Scientist: The starting design is a nanobody against an HPr family phosphocarrier from Bacillota. How does it sit?

Target: MIVRELEVLNELGFHSRVACRITRSAGEFQSSVHVKKNGQSFDLKNVTGVMMANAKHGDVVTVEIEGPDEEAAAAAMEKLFAEKFGER

Starting design: EVQLVESGGGLVQPGGSLRLSCAASGRITSSYIFGWFRQAPGQEREFVALIYLRDGSTDYSDSAKGRFTISRDNAKNTVYLQMNSLKPEDTGVYFCAALDTEDPDASYWGQGTQVTVSS

The predicted pose of the binder on its target:
Amino acid sequence: MIVRELEVLNELGFHSRVACRITRSAGEFQSSVHVKKNGQSFDLKNVTGVMMANAKHGDVVTVEIEGPDEEAAAAAMEKLFAEKFGER
Amino acid sequence: EVQLVESGGGLVQPGGSLRLSCAASGRITSSYIFGWFRQAPGQEREFVALIYLRDGSTDYSDSAKGRFTISRDNAKNTVYLQMNSLKPEDTGVYFCAALDTEDPDASYWGQGTQVTVSS
């Protein structure tokens, strides 16, 4: 299991387009990918789950990655967050 | 299977109030989270409010804080959004969503209800 603290850097946070991008990226990997928020785990492969996590600009979320390709999945999540999901 | 039906939308003047209802059919357990999202024409669907059924805790978007209240009636399997001090920028289609935190395949959306704030 890999655990990362990732900051939400895009201005609009986890809206529907970001949720689709996160889900598409996470779905490329066999490893499970979850965000922990408010004592609850949200599956980043589920668009509804990503939107319900409702992370906002400036939030730091805990991302937990576990599986056979967890190193690649963690690197992909780090890059995706750092790139602001391709938006402002 | 869970089905969500929103109601209570309409046309209202700035400063007015509306109460939206999300009637859920099917088996709803305490592991569910319910949320309200909204989408204006040409915009992304965005978070408004959510409620955790397990403990009744809530969260709100910055734009909703202080004006909107999410609540539930467990006897009727209904979640509400009380919207006060409405502004033109609150105009959009409001969607109810439900997610079972213990079953990743159990996520649902309603069809939406239109809210229009205009003088």

Colleague: All structures and binding effects here are computed, not measured. Numbering is sequential, without an antibody scheme. The binder's Phe37, Leu50, Leu99 and Trp109 cover a helical patch formed by target Thr48, Met51 and Met52, while its Ile33 and Tyr52 meet target strand residues Phe42 and Gln40. Binder Glu44 and Asp59 form salt bridges with target Arg17 and Lys56, respectively.

Scientist: What does L50M do in CDR2?

Colleague: It reduces predicted binding, so the starting design remains the incumbent. Leucine rests against target Met52, whereas methionine only grazes Met52 and Phe42. The flexible chain probably fits less snugly, and a new hydrogen bond from binder Asp59 to target Asn38 doesn't compensate.

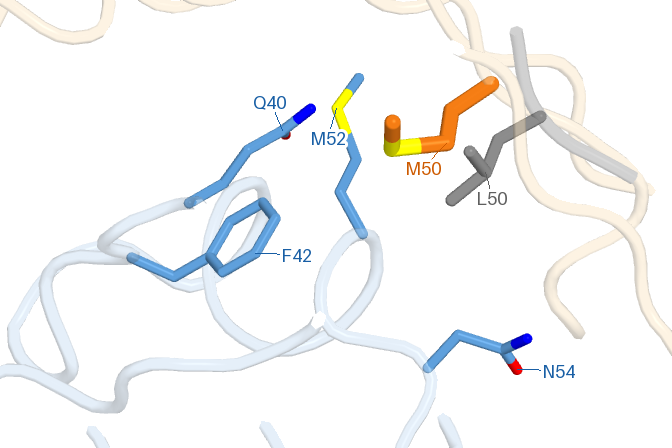
L50M near target Phe42 and Met52, with the old side chain gray, the new one orange and target residues blue. The close-ups each come from a single predicted structure, whose polar contacts are dashed; only those that persist from model to model count as bonds in the text.

Scientist: How about Y52D/L99F, spanning CDR2 and CDR3?

Colleague: Predicted binding is greatly reduced. Tyrosine contacts target Gln40 and leucine contacts target Phe42 and Met52, but this candidate has no reliable placement. Crowding by phenylalanine or the new charge could be responsible.

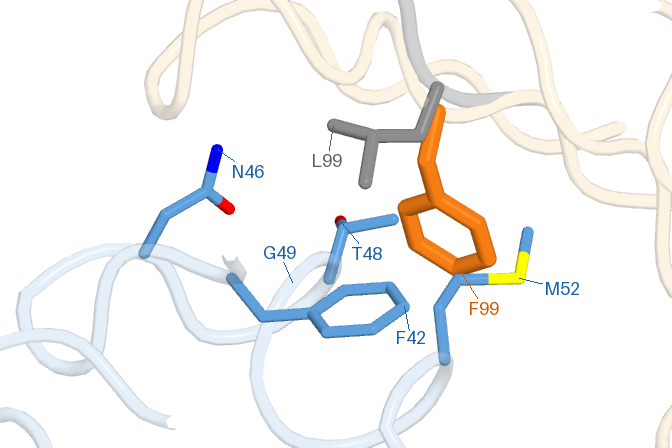
L99F overlaid on the earlier pose, near target Phe42, Thr48 and Met52.

Scientist: And D105S/S107T, both in CDR3?

Colleague: Predicted binding improves, making this the incumbent. Threonine keeps serine's contact with target Thr48 and adds a hydrogen bond to target Asn46, perhaps because branching orients its hydroxyl. Position 105 has no lasting contact either way, though its contribution can't be separated. Elsewhere, binder Phe37 reaches target Thr48, the binder's Tyr60 backbone bonds to target Asn54, and binder Asp62 pairs with target Lys56. Binder Arg45 loses its hydrogen bonds to target Ser16.

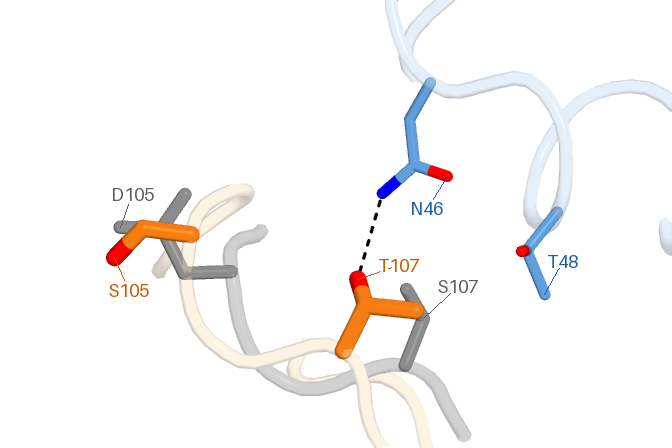
D105S/S107T with target Asn46 and Thr48.

Scientist: What about P104S in the same loop?

Colleague: That reduces predicted binding and isn't kept. Serine retains proline's backbone hydrogen bond to target Asn46 and adds a hydrogen bond to target Asp43, so the contacts don't explain the loss.

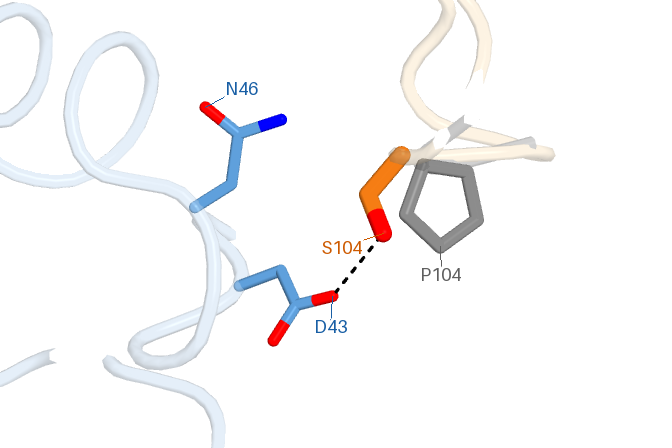
P104S beside target Asp43 and Asn46.

Scientist: What happens with L50D/L99Y?

Colleague: There is a large reduction in predicted binding, with no dependable pose. Both incumbent leucines lie against target Met52, and binder Leu50 also meets target Phe42. Burying a carboxylate there is probably costly, and tyrosine may be too bulky, but neither mutation is isolated.

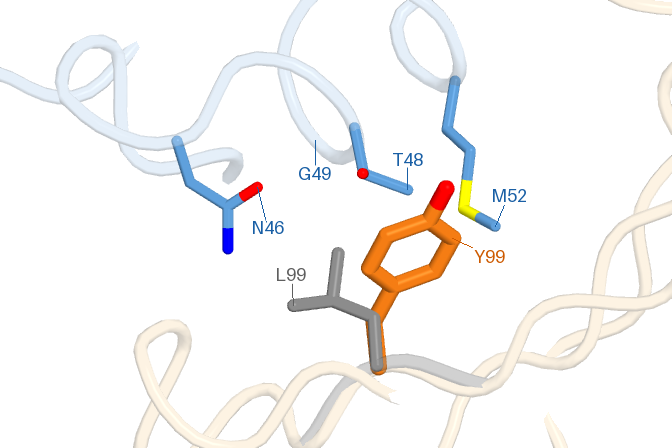
L99Y superimposed on the earlier pose, with target Thr48, Gly49 and Met52.

Scientist: And F34L/G35A in CDR1?

Colleague: Predicted binding is sharply reduced. Both original residues just brush target Met52. Leucine loses that touch, while alanine's methyl settles against the methionine. The contacts offer little explanation; the pair might disturb the nanobody's own packing.

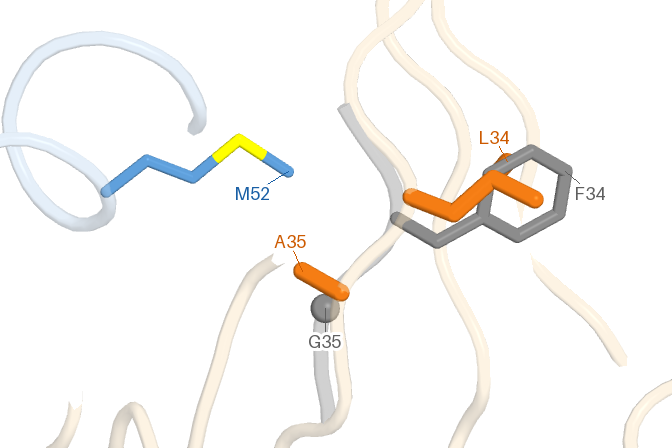
F34L/G35A next to target Met52.

Scientist: How does L50M/A97N fare?

Colleague: Its predicted binding is much reduced, and its placement is uncertain. Binder Ala97, at the base of CDR3, skims target Thr48 and Met52, so asparagine may put an unsatisfied amide against that patch. L50M, unfavorable alone earlier, may contribute too.

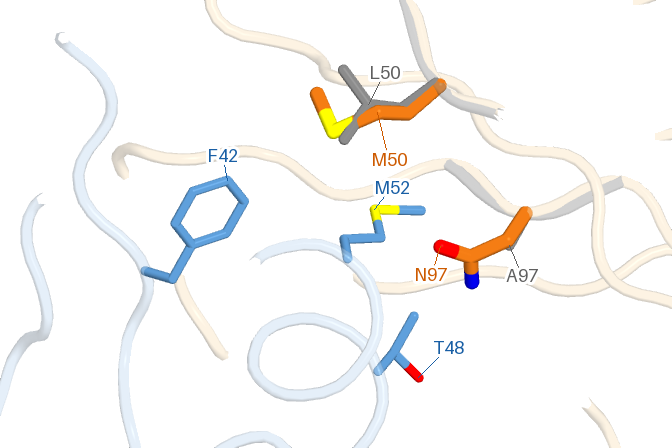
L50M/A97N laid onto the earlier pose, with target Phe42, Thr48 and Met52.

Scientist: What does Y52T give?

Colleague: Improved predicted binding, so it joins D105S/S107T in the incumbent. Threonine contacts target Gln40 just as tyrosine does. A compact side chain may fit more easily beside that strand, although the contacts don't reveal why.

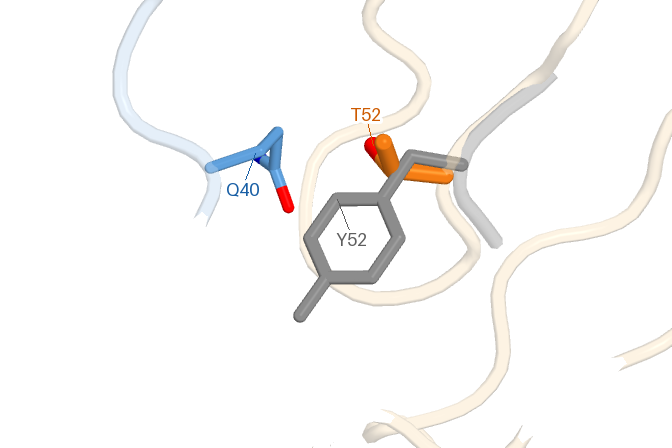
Y52T beside target Gln40.

Scientist: And D59N, further along CDR2?

Colleague: It greatly reduces predicted binding. In the incumbent, aspartate forms a salt bridge with target Lys37 and a hydrogen bond with target Asn54. Asparagine loses both and merely grazes target Lys37 and Asn38. The two side chains are similar in size, which suggests that the charge matters.

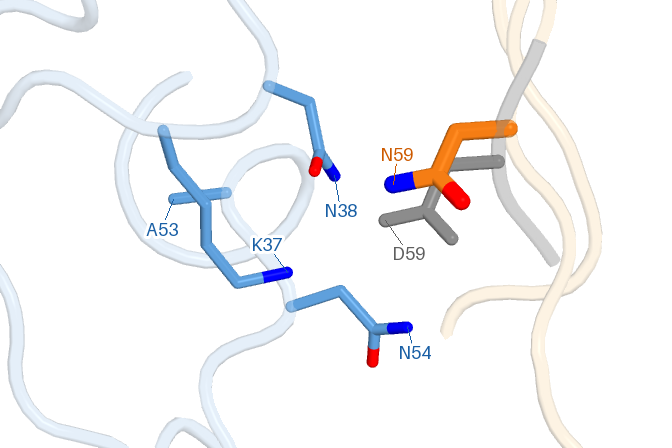
D59N with target Lys37, Asn38 and Asn54.

Scientist: What about I33V/D59L?

Colleague: Predicted binding is heavily reduced, and no convincing pose emerges. Leucine cannot reproduce aspartate's polar bonds, consistent with D59N. Valine also shortens the CDR1 side chain that meets target Phe42, so both may contribute.

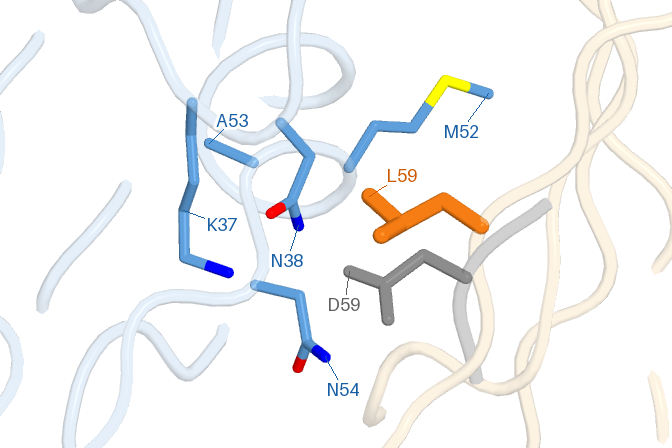
D59L near target Lys37, Asn38 and Asn54.

Scientist: How does I33W/T52Y compare?

Colleague: This candidate shows greatly reduced predicted binding and can't be placed reliably. Tryptophan may overfill isoleucine's space against target Phe42, while tyrosine reverses the earlier favorable mutation beside target Gln40.

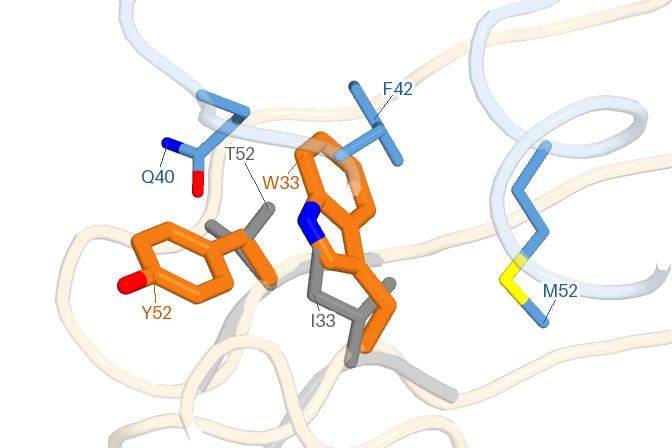
I33W/T52Y overlaid on the earlier pose, with target Gln40, Phe42 and Met52.

Scientist: And G35N/S57N?

Colleague: Predicted binding is strongly reduced, again without a trustworthy pose. Binder Gly35 lightly touches target Met52, as binder Ser57 in CDR2 does target Gln40. Together with F34L/G35A, this hints at little room around position 35, though both candidates carry a second mutation.

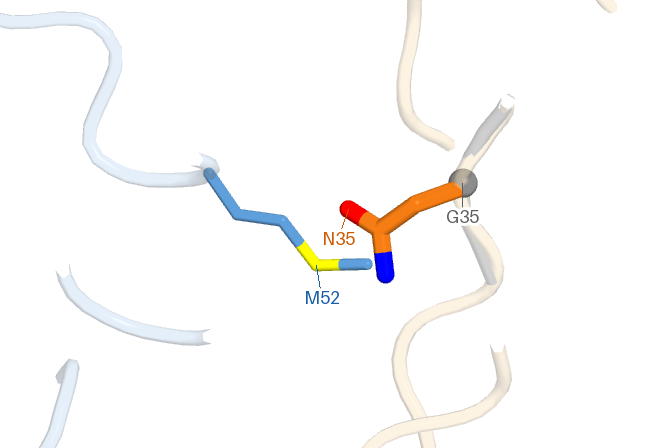
G35N superimposed on the earlier pose, beside target Met52.

Scientist: What comes of F34Y/A97T?

Colleague: Predicted binding is essentially unchanged, and the incumbent stays. Tyrosine brushes target Met52 as phenylalanine does. Threonine sits more firmly against that methionine than alanine, without evident benefit. Keeping the ring and adding modest bulk seem tolerable together.

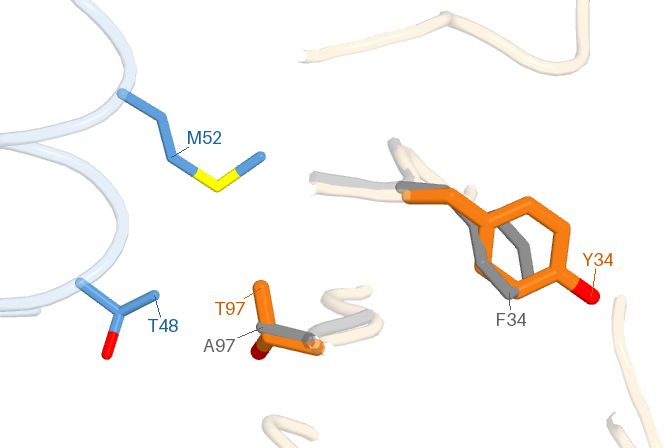
F34Y/A97T with target Thr48 and Met52.

Scientist: And A97Y/P104Q?

Colleague: The pair reduces predicted binding substantially. Tyrosine presses against target Thr48 and Met52, the pose shifts, and glutamine lacks proline's backbone bond to target Asn46. The salt bridges to target Arg17 and Lys37 vanish, as does binder Thr107's hydrogen bond. The large ring may be levering the binder out of position.

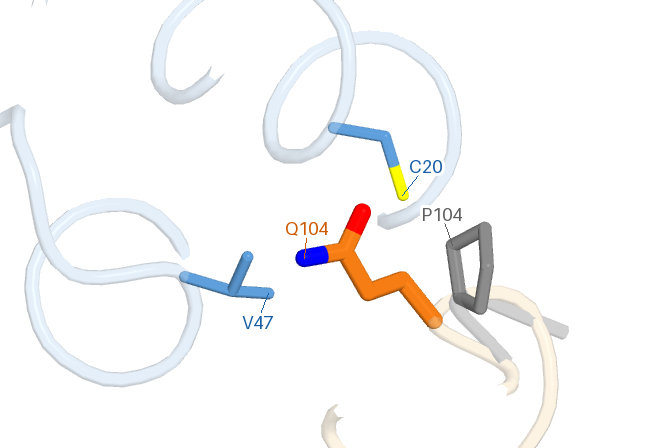
P104Q with the old binder laid onto the new pose, near target Cys20 and Val47.

Scientist: What does L50Y/P104S do?

Colleague: Predicted binding is improved, and both mutations enter the incumbent. Tyrosine keeps leucine's contacts with target Phe42 and Met52 and extends to Gln40. Serine hydrogen-bonds to target Asp43 and preserves the backbone bond to target Asn46. Binder Asp59 loses its salt bridge with target Lys37. Since P104S alone is unfavorable in an earlier background, tyrosine's broader coverage is the likelier source of the gain.

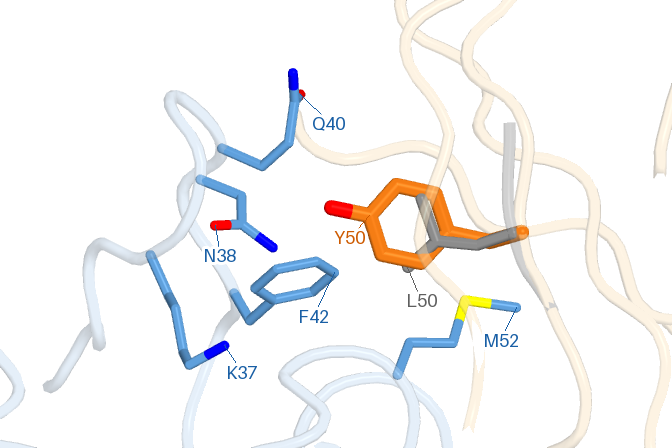
L50Y among target Lys37, Gln40, Phe42 and Met52.

Scientist: How about D59E?

Colleague: It leaves predicted binding about the same, so aspartate stays. The longer glutamate keeps the hydrogen bond to target Asn54, restores the salt bridge to target Lys37 and bonds to target Asn38. The cost of ordering and desolvating it may cancel those gains.

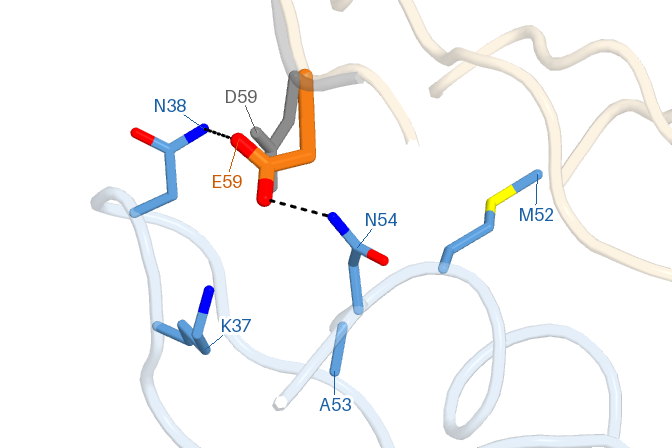
D59E with target Lys37, Asn38 and Asn54.

Scientist: Which design is best overall?

Colleague: The one carrying L50Y/Y52T/P104S/D105S/S107T. Its predicted binding is greatly improved over the start, and its interface is modelled with confidence.

Final design: EVQLVESGGGLVQPGGSLRLSCAASGRITSSYIFGWFRQAPGQEREFVAYITLRDGSTDYSDSAKGRFTISRDNAKNTVYLQMNSLKPEDTGVYFCAALDTEDSSATYWGQGTQVTVSS

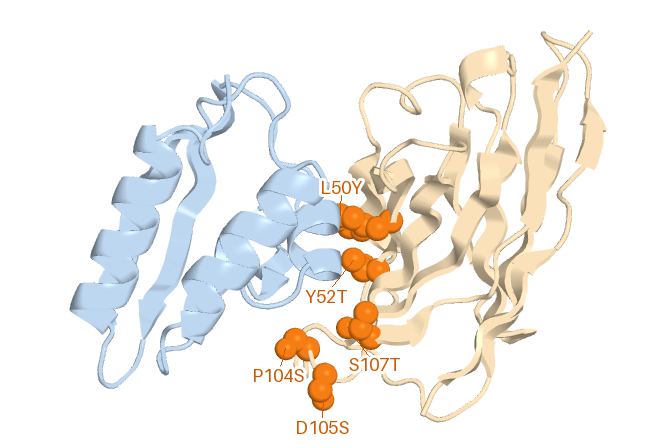
The final complex, with the target pale blue, the binder pale orange and side chains that differ from the start as orange spheres.

Scientist: What does this target want from a binder?

Colleague: The predictions favor a hydrophobic cover for target Thr48, Met51 and Met52, supplied by binder Phe37, Phe47, Leu99 and Trp109. At target Gln40 and Phe42, they favor the binder's aromatic Tyr50 alongside aliphatic Ile33 and compact Thr52.

Around that center, they favor polar partners: an acidic residue at binder position 59 by target Asn54, and binder Thr107's hydroxyl by target Asn46. Binder Glu44 and Asp62 supply negative charges for target Arg17 and Lys56. Binder Ser104 reaches target Asp43, but has no demonstrated benefit of its own.

They disfavor neutralizing binder position 59 or placing methionine at 50. With less certainty, because the mutations come in pairs, they also argue against charge at 50, anything larger than glycine at 35, and big rings at 33, 97 or 99. Extra hydrogen bonds alone don't guarantee improved predicted binding.